Student: The target is a bacterial rubrerythrin diiron-binding domain-containing protein.

Target sequence: MSEHKEDLEALQTALQMEQDGREFYQKAAARVHNPLAKRTLNWLADWELEHIALIKKFYTSLKEADHWGDVREAIKDEPSPKQEVKTIFKEAQEQIDELVKPDDEALEAYKTARDFENKAVQFYQERLNKVTDPDGKVFYQFMLEQEQEHYEILDNSYRYLENPELWHSEEEGWMFDGG

Starting minibinder: MSESEEFKAKLLEAYEEEGEEKALELLKEKKESDPMVAPDAVYRFARRRSDHPELARALLEEL

Modelled complex:
């Protein structure tokens, strides 16, 4: 009872963070000029929408039925953001001269978004450390991992836009071979 | 078939036969009548590059 009250409050906070993040990504995508950055930011906005639906699902379960439900079953087929984004960056590598242009708006957007995602990582880590319900642990662990991958995508995007010569390097971080 | 899978199928059928606005009308009604099924069905529909990405986005935004 009291633990679920804390989870209801946490999920309301999480919902607001995800909604703020989606709005940021949409506005940033509209501002930036680099086509790869615009595509990446819109793609992240869609991920935030999926997170919003998942949070609403579990919020409703806790509020209406006083339990999480089977979180592991609900998320079992979720792909990794990092695995999905590889297609976007592989296509960019094939068209690098057209897709790697200077864009201070994109650099600032990535930098701000990295900080935003790091705060989301901290939030879910703190919830994971406190929760005792096993399904709650699965949920917060899943969200933590999702936001860590968003951070990594943004960090890699920032690094390569900041230094375009890395696109021609055999040691590219986009392949995630050794990070 | 679970209630969520049944509603997911109804959303797709409505979209294919009558279009996006009909699917959104069904979701609006389902949110009121069955608040636990609607979010689950939309999440299952939209997760991971749905075969109908524009419908998926519209359903997620309505939810």
């Amino acid at each position: 009872m009291s633990e679920h009250k804390e989870d209801l409050e946490a999920l309301q906070t999480a919902l607001q963070m995800e909604q703020d993040g989606r709005e940021f990504y949409q506005k940033a995508a509209a501002r930036v000029h680099n086509p790869l950055a615009k595509r990446t930011l819109n793609w992240l906005a869609d991920w935030e929408l999926e997170h919003i639906a998942l949070i609403k699902k579990f919020y409703t379960s806790l509020k209406e039925a006083d339990h999480w439900g089977d979180v592991r079953e609900a998320i079992k087929d979720e792909p990794s953001p990092k695995q999905e984004v590889k297609t976007i960056f592989k296509e960019a590598q094939e068209q690098i001269d057209e897709l790697v242009k200077p864009d201070d708006e994109a650099l600032e957007a990535y930098k701000t978004a990295r900080d935003f995602e790091n705060k989301a990582v901290q939030f879910y880590q703190e919830r994971l450390n406190k929760v005792t319900d096993p399904d709650g642990k699965v949920f917060y662990q899943f969200m933590l991992e999702q936001e860590q991958e968003h951070y990594e995508i943004l960090d890699n995007s920032y690094r390569y836009l900041e230094n375009p010569e890395l696109w021609h390097s055999e040691e590219e971080g986009w392949m995630f071979d050794g990070g | 078939m679970s209630e969520s899978e049944e509603f997911k199928a109804k959303l797709l059928e409505a979209y294919e036969e009558e279009g996006e606005e009909k699917a959104l009308e069904l979701l609006k009604e389902k949110k009121e009548s069955d608040p636990m099924v609607a979010p689950d069905a939309v999440y299952r529909f939209a997760r991971r590059r749905s075969d109908h990405p524009e419908l998926a986005r519209a359903l997620l935004e309505e939810l």

All structures and binding outcomes here are computed, and none has been checked by experiment.

What does Y43F+E61R do to the binder?

Tutor: It is predicted to destabilize the complex. In the binder's third helix, Phe43 still rests against target Ala53 and Leu54, but lacks the hydroxyl that bonded to Glu78. In the fourth helix, Glu61 paired with target Arg22, whereas Arg61 only grazes Lys56. Either loss could be responsible.

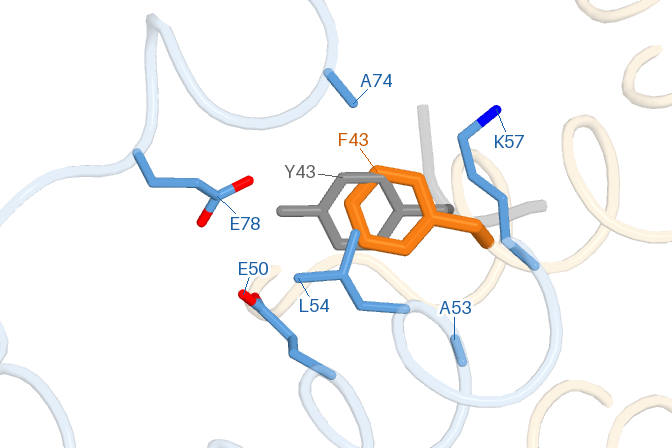
Y43F near target Ala53, Leu54 and Glu78, with the old side chain gray, the new one orange and target residues blue. Only one of the repeated predictions is pictured each time, with dashes for its possible hydrogen bonds; the text goes by what most predictions agree on, which may be fewer bonds.

Student: What about Y43E on the starting design?

Tutor: Predicted affinity is far lower, and no reliable binding arrangement emerges. Glutamate replaces a broad ring with a small charged group, probably a poor partner for the target's nonpolar Ala53 and Leu54.

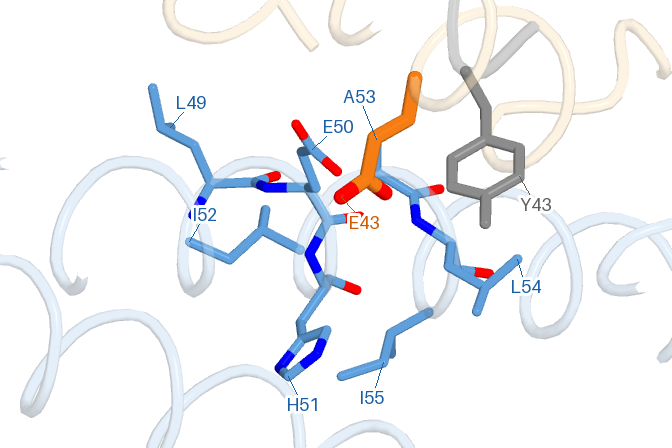
Y43E overlaid on the earlier pose, beside target Ala53 and Leu54.

Student: And R47E, in the loop after the third helix?

Tutor: That is expected to hurt. Binder Arg47 formed a hydrogen bond to the backbone of target Ala74 and a salt bridge with Asp77. Glu47 makes neither and brings negative charge near target Glu78, suggesting repulsion.

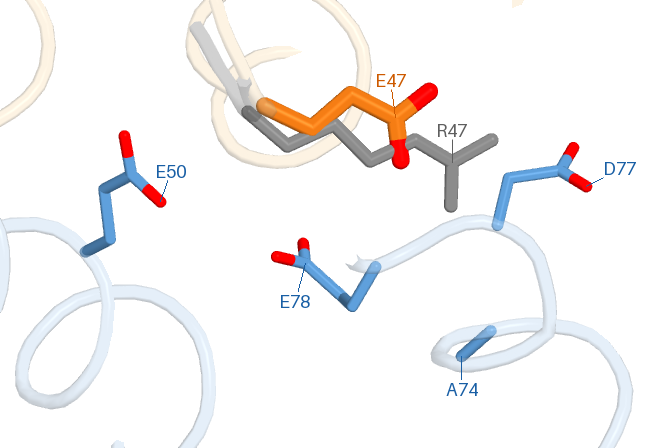
R47E with target Ala74, Asp77 and Glu78.

Student: How does M36A+L63A fare?

Tutor: It is predicted to destabilize the complex greatly, leaving its placement uncertain. In the third helix, binder Met36 lay across target Thr60, Ser61, Glu64 and Ala65, while the terminal Leu63 touched Ala53. Alanines probably cover too little surface, though their separate effects are unknown.

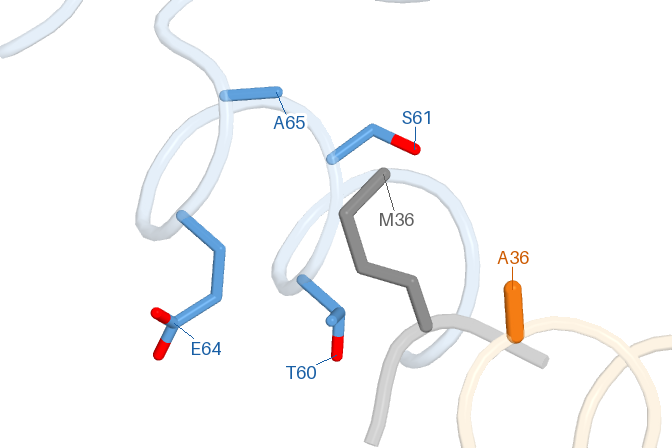
M36A with target Thr60, Ser61, Glu64 and Ala65.

Student: What happens with D40L+R49G?

Tutor: Predicted affinity drops sharply, with no dependable pose. Binder Asp40, in the third helix, paired with target Lys57, and the loop's Arg49 paired with target Glu84. Neither replacement can form a salt bridge, and glycine may also loosen the loop.

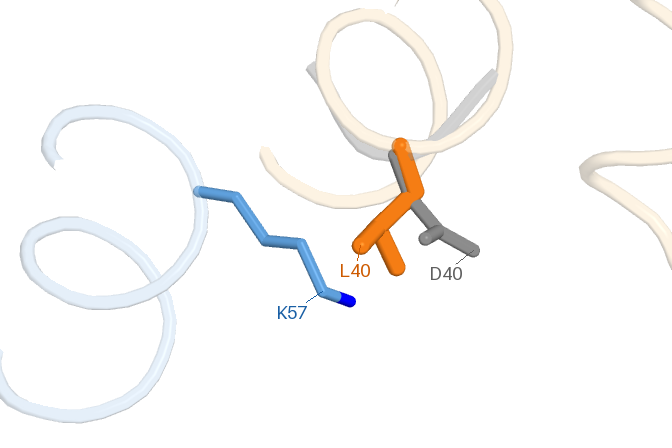
D40L overlaid on the earlier pose, beside target Lys57.

Student: And P35H+R57M?

Tutor: This is expected to hurt badly, and the binder finds no convincing position. Its Pro35, in the third helix, only brushed target Thr60, while its Arg57, in the fourth, paired with target Asp46. The lost charge or the bulkier histidine could be at fault.

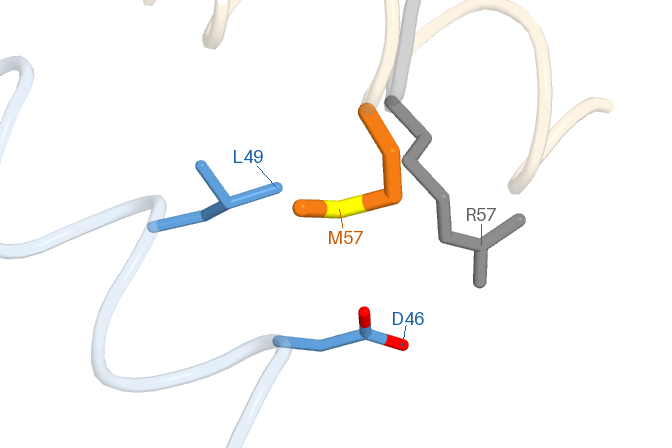
R57M overlaid on the earlier pose, near target Asp46 and Leu49.

Student: What does P39A+R47K do?

Tutor: It is predicted to stabilize the complex greatly, becoming the best design so far. Binder Pro39 leaned on target Lys57, whereas Ala39 sits against Thr60. Lys47 keeps the bond to target Ala74's backbone without the Asp77 salt bridge, and binder Tyr43 now bonds to that backbone too. Alanine may suit the third helix better than proline, but the mutations share the credit.

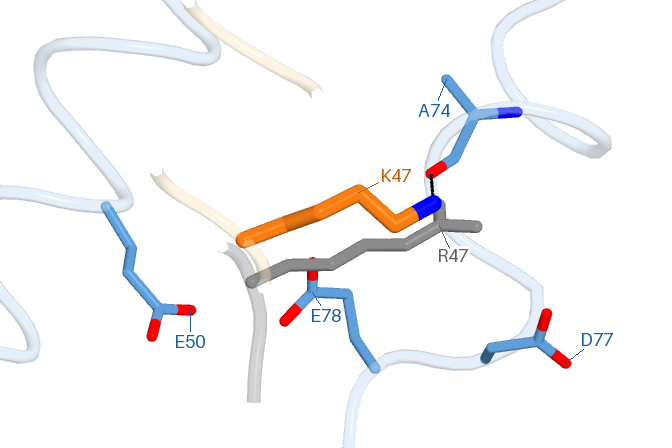
R47K with target Ala74, Asp77 and Glu78.

Student: Building on that, what about A39N+R49L?

Tutor: Predicted affinity is lower. Binder Asn39 adds a hydrogen bond to target Thr60, but Leu49 gives up arginine's salt bridges with target Glu50 and Glu84 and finds no lasting partner. That loss may outweigh the new bond.

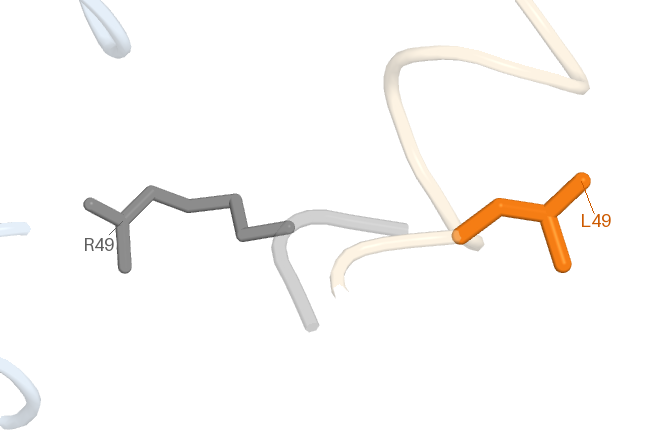
R49L with the earlier binder overlaid on the new pose, and no target residue near enough to draw.

Student: How about M36I+A41V?

Tutor: The pair is expected to help, and this becomes the best design so far. Binder Ile36 keeps methionine's contacts with target Ser61 and Glu64 but loses Ala65. Position 41, in the same helix, has no steady target contact either way. Binder Lys47 gains a bond to target Lys76's backbone, so an indirect adjustment is possible, but the cause is unclear.

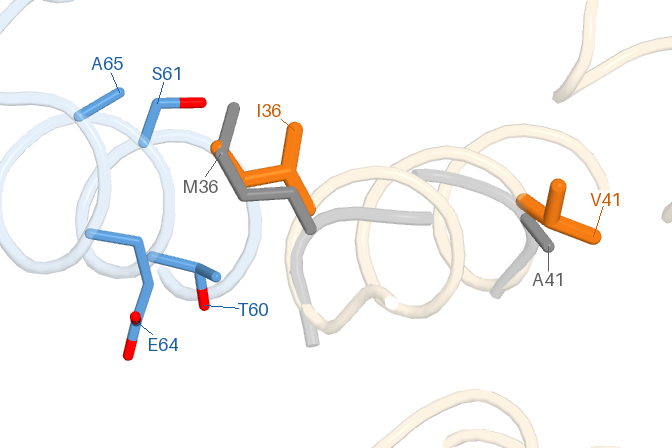
M36I+A41V with target Ser61, Glu64 and Ala65.

Student: What if A39P+K47R restores those original residues?

Tutor: That is predicted to destabilize the complex severely. Binder Pro39 touches target Lys57 as well as Thr60, but Arg47 only skims the surface where lysine bonded to the Ala74 and Lys76 backbone. Proline might shift the helix and the loop after it.

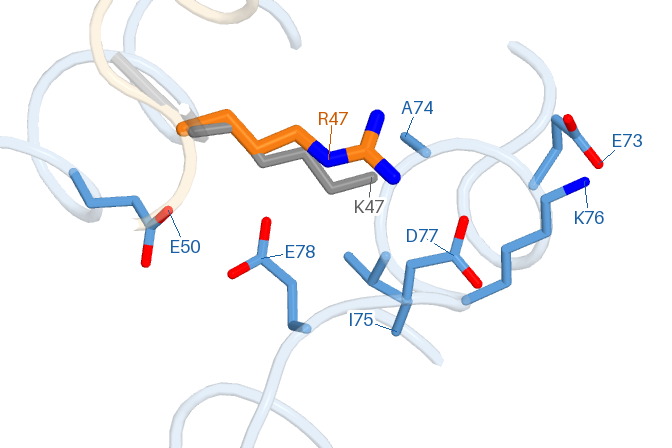
K47R with target Ala74, Lys76, Asp77 and Glu78.

Student: And D40V alone?

Tutor: Predicted affinity is much lower. Valine hardly reaches target Lys57, where aspartate formed a salt bridge. Binder Tyr43 and Lys47 also lose their bonds to the target backbone, suggesting that this charge pair helps position the whole segment.

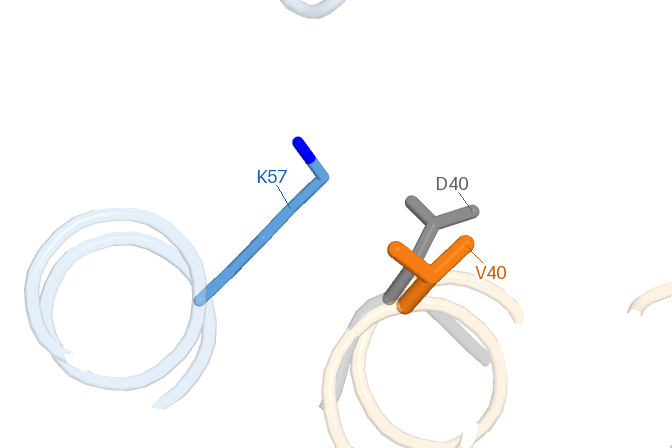
D40V beside target Lys57.

Student: What about K47R+L60F?

Tutor: Predicted affinity is about unchanged, so neither mutation is kept. Binder Arg47 holds the bond to target Ala74 but not Lys76. In the fourth helix, Phe60 touches target Leu49 and Ile52, losing leucine's contacts with Ala53 and Lys56. Arginine seems tolerable here, which casts suspicion on proline in A39P+K47R.

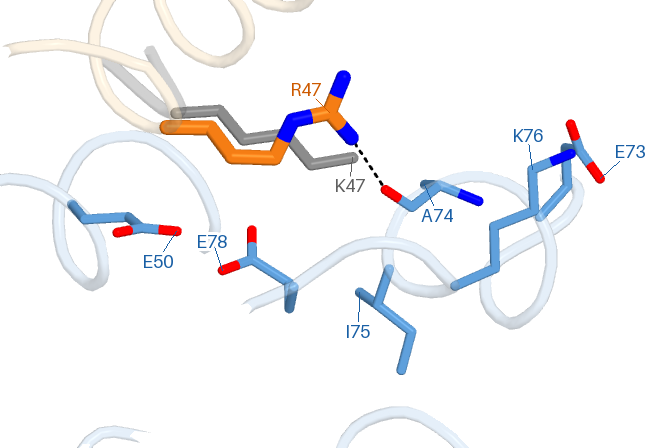
K47R with target Glu50, Ala74, Lys76 and Glu78.

Student: How does A23I+A39I turn out?

Tutor: It is expected to hurt a great deal. Binder Ile39 reaches target Lys56 and Lys57 as well as Thr60, yet Lys47 loses its bonds to the target backbone. The extra bulk may displace the helix. Position 23, in the binder's second helix, has no steady target contact, but isoleucine there could disturb the fold.

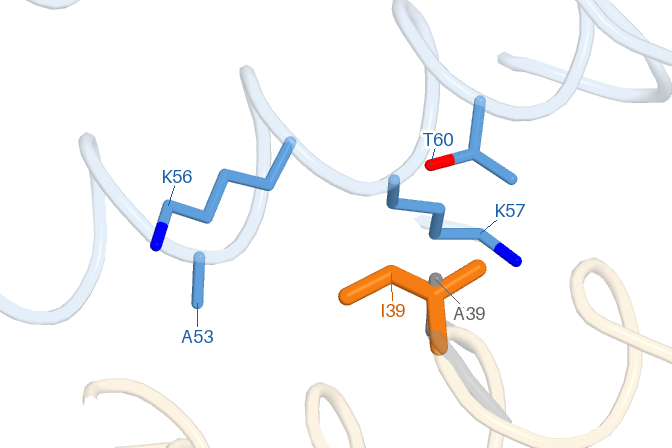
A39I with target Lys56, Lys57 and Thr60.

Student: And L60V?

Tutor: It is predicted to stabilize the complex, giving a new best design so far. Valine keeps leucine's packing against target Leu49, Ile52 and Ala53, and its backbone bonds to Lys56. Binder Arg48 gains contact with target Pro79, and binder Arg57 with Leu49. The shorter side chain may let the helix settle more snugly.

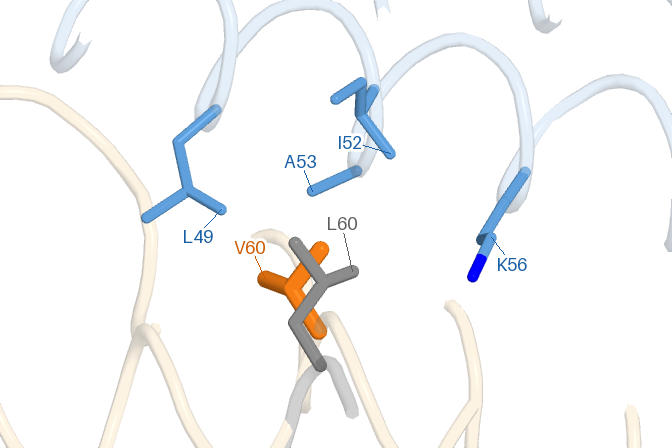
L60V with target Leu49, Ile52, Ala53 and Lys56.

Student: From there, what does P35L+A46Y do?

Tutor: Predicted affinity falls steeply. Binder position 35 moves from target Glu64 to Thr60. At the end of the third helix, Ala46 scarcely met the target, whereas Tyr46 presses on Leu49 and Glu50 and bonds to Asp46's backbone. Binder Tyr43 loses its hold on target Ala74, so the larger residues may be nudging the helix aside.

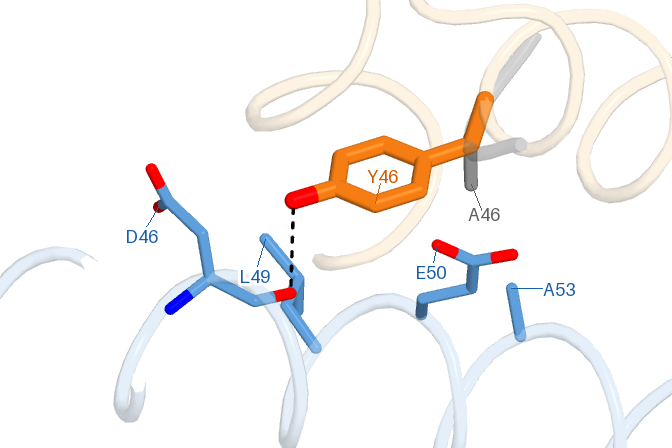
A46Y with target Asp46, Leu49, Glu50 and Ala53.

Student: What about K47L?

Tutor: It is expected to make little difference and is not kept. Leucine still lies against target Glu78, although both it and binder Tyr43 lack the bonds to Ala74's backbone. Positive charge therefore seems optional here, even though negative charge was unfavorable.

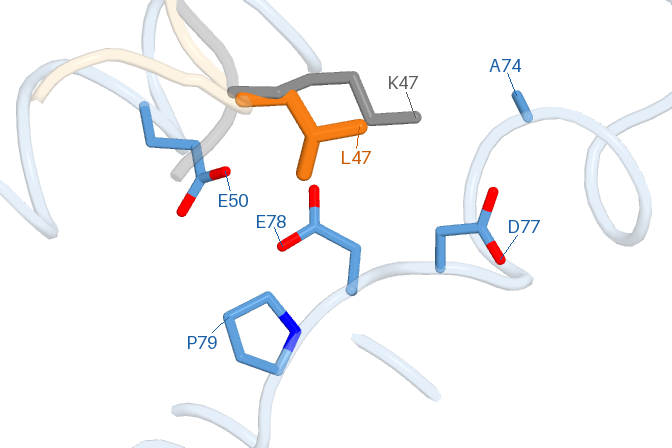
K47L with target Ala74, Glu78 and Pro79.

Student: And A39P+L63F?

Tutor: This is predicted to destabilize the complex. Binder Phe63 touches target Lys56 just as leucine did. Pro39 adds contact with target Lys57, while binder Ile36 shifts from Ser61 to Thr60. Proline is again the likelier cause, though it is not isolated.

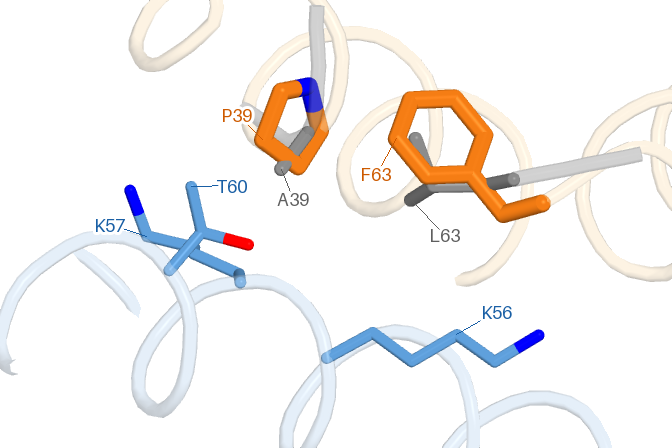
A39P+L63F with target Lys56, Lys57 and Thr60.

Student: What happens with R48I+R57E?

Tutor: Predicted affinity stays about level, so the pair is not kept. In the binder's loop, Ile48 retains packing on target Trp47 and Pro79 but loses the Glu84 salt bridge. Binder Glu57 trades arginine's pairing with target Asp46 for one with Arg22, removing a like-charge encounter. Gains and losses may cancel.

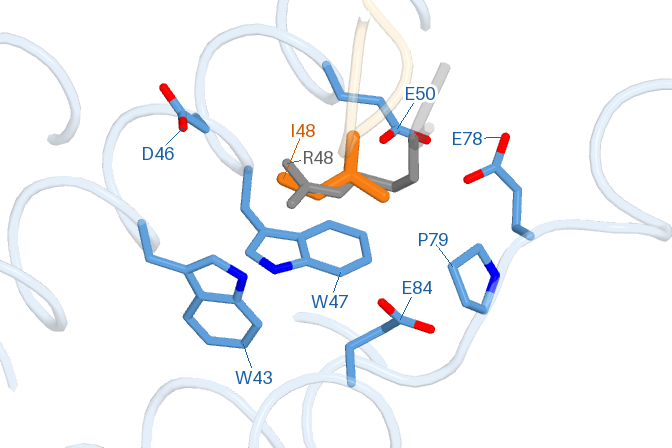
R48I with target Trp47, Glu50, Pro79 and Glu84.

Student: Which design is best overall?

Tutor: The one carrying M36I+P39A+A41V+R47K+L60V, whose predicted affinity is far higher than at the start.

Final sequence: MSESEEFKAKLLEAYEEEGEEKALELLKEKKESDPIVAADVVYRFAKRRSDHPELARALVEEL

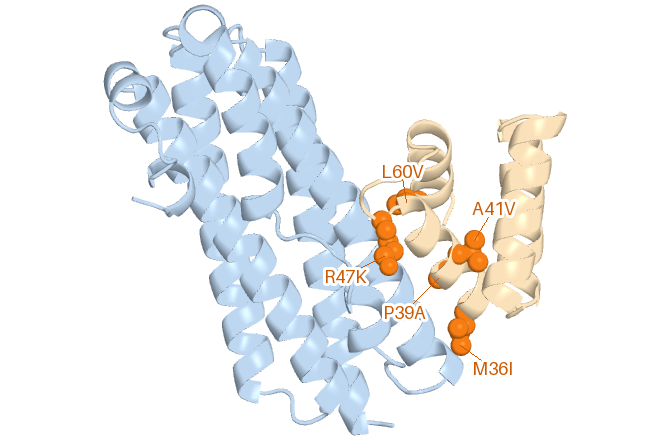
The final complex, with the target pale blue, the binder pale orange and side chains that differ from the start as orange spheres.

Student: So what does this target want from a binder?

Tutor: The predictions favor a helix with aspartate at binder position 40 to pair with target Lys57, and tyrosine at 43 to cover Ala53 and Leu54. Replacing the aspartate with valine or the tyrosine with glutamate is very costly. On the neighboring helix, compact, nonpolar Val60 suits the target's Leu49, Ile52 and Ala53.

With less certainty, because these mutations came in pairs, they favor isoleucine at binder position 36 against target Ser61 and Glu64, and a small alanine at 39 against Thr60. Binder position 47 accepts lysine or leucine, and apparently arginine. Position 48 packs on target Trp47 and Pro79 and may not need its charge, while position 57 can pair with either target Asp46 or Arg22.

The predictions argue against negative charge at binder position 47 and, more tentatively, against proline or bulk at 39, enlarging 35 and 46 together, and removing Arg49. Added contacts often accompany lower predicted affinity, so a larger side chain must be judged by what it displaces.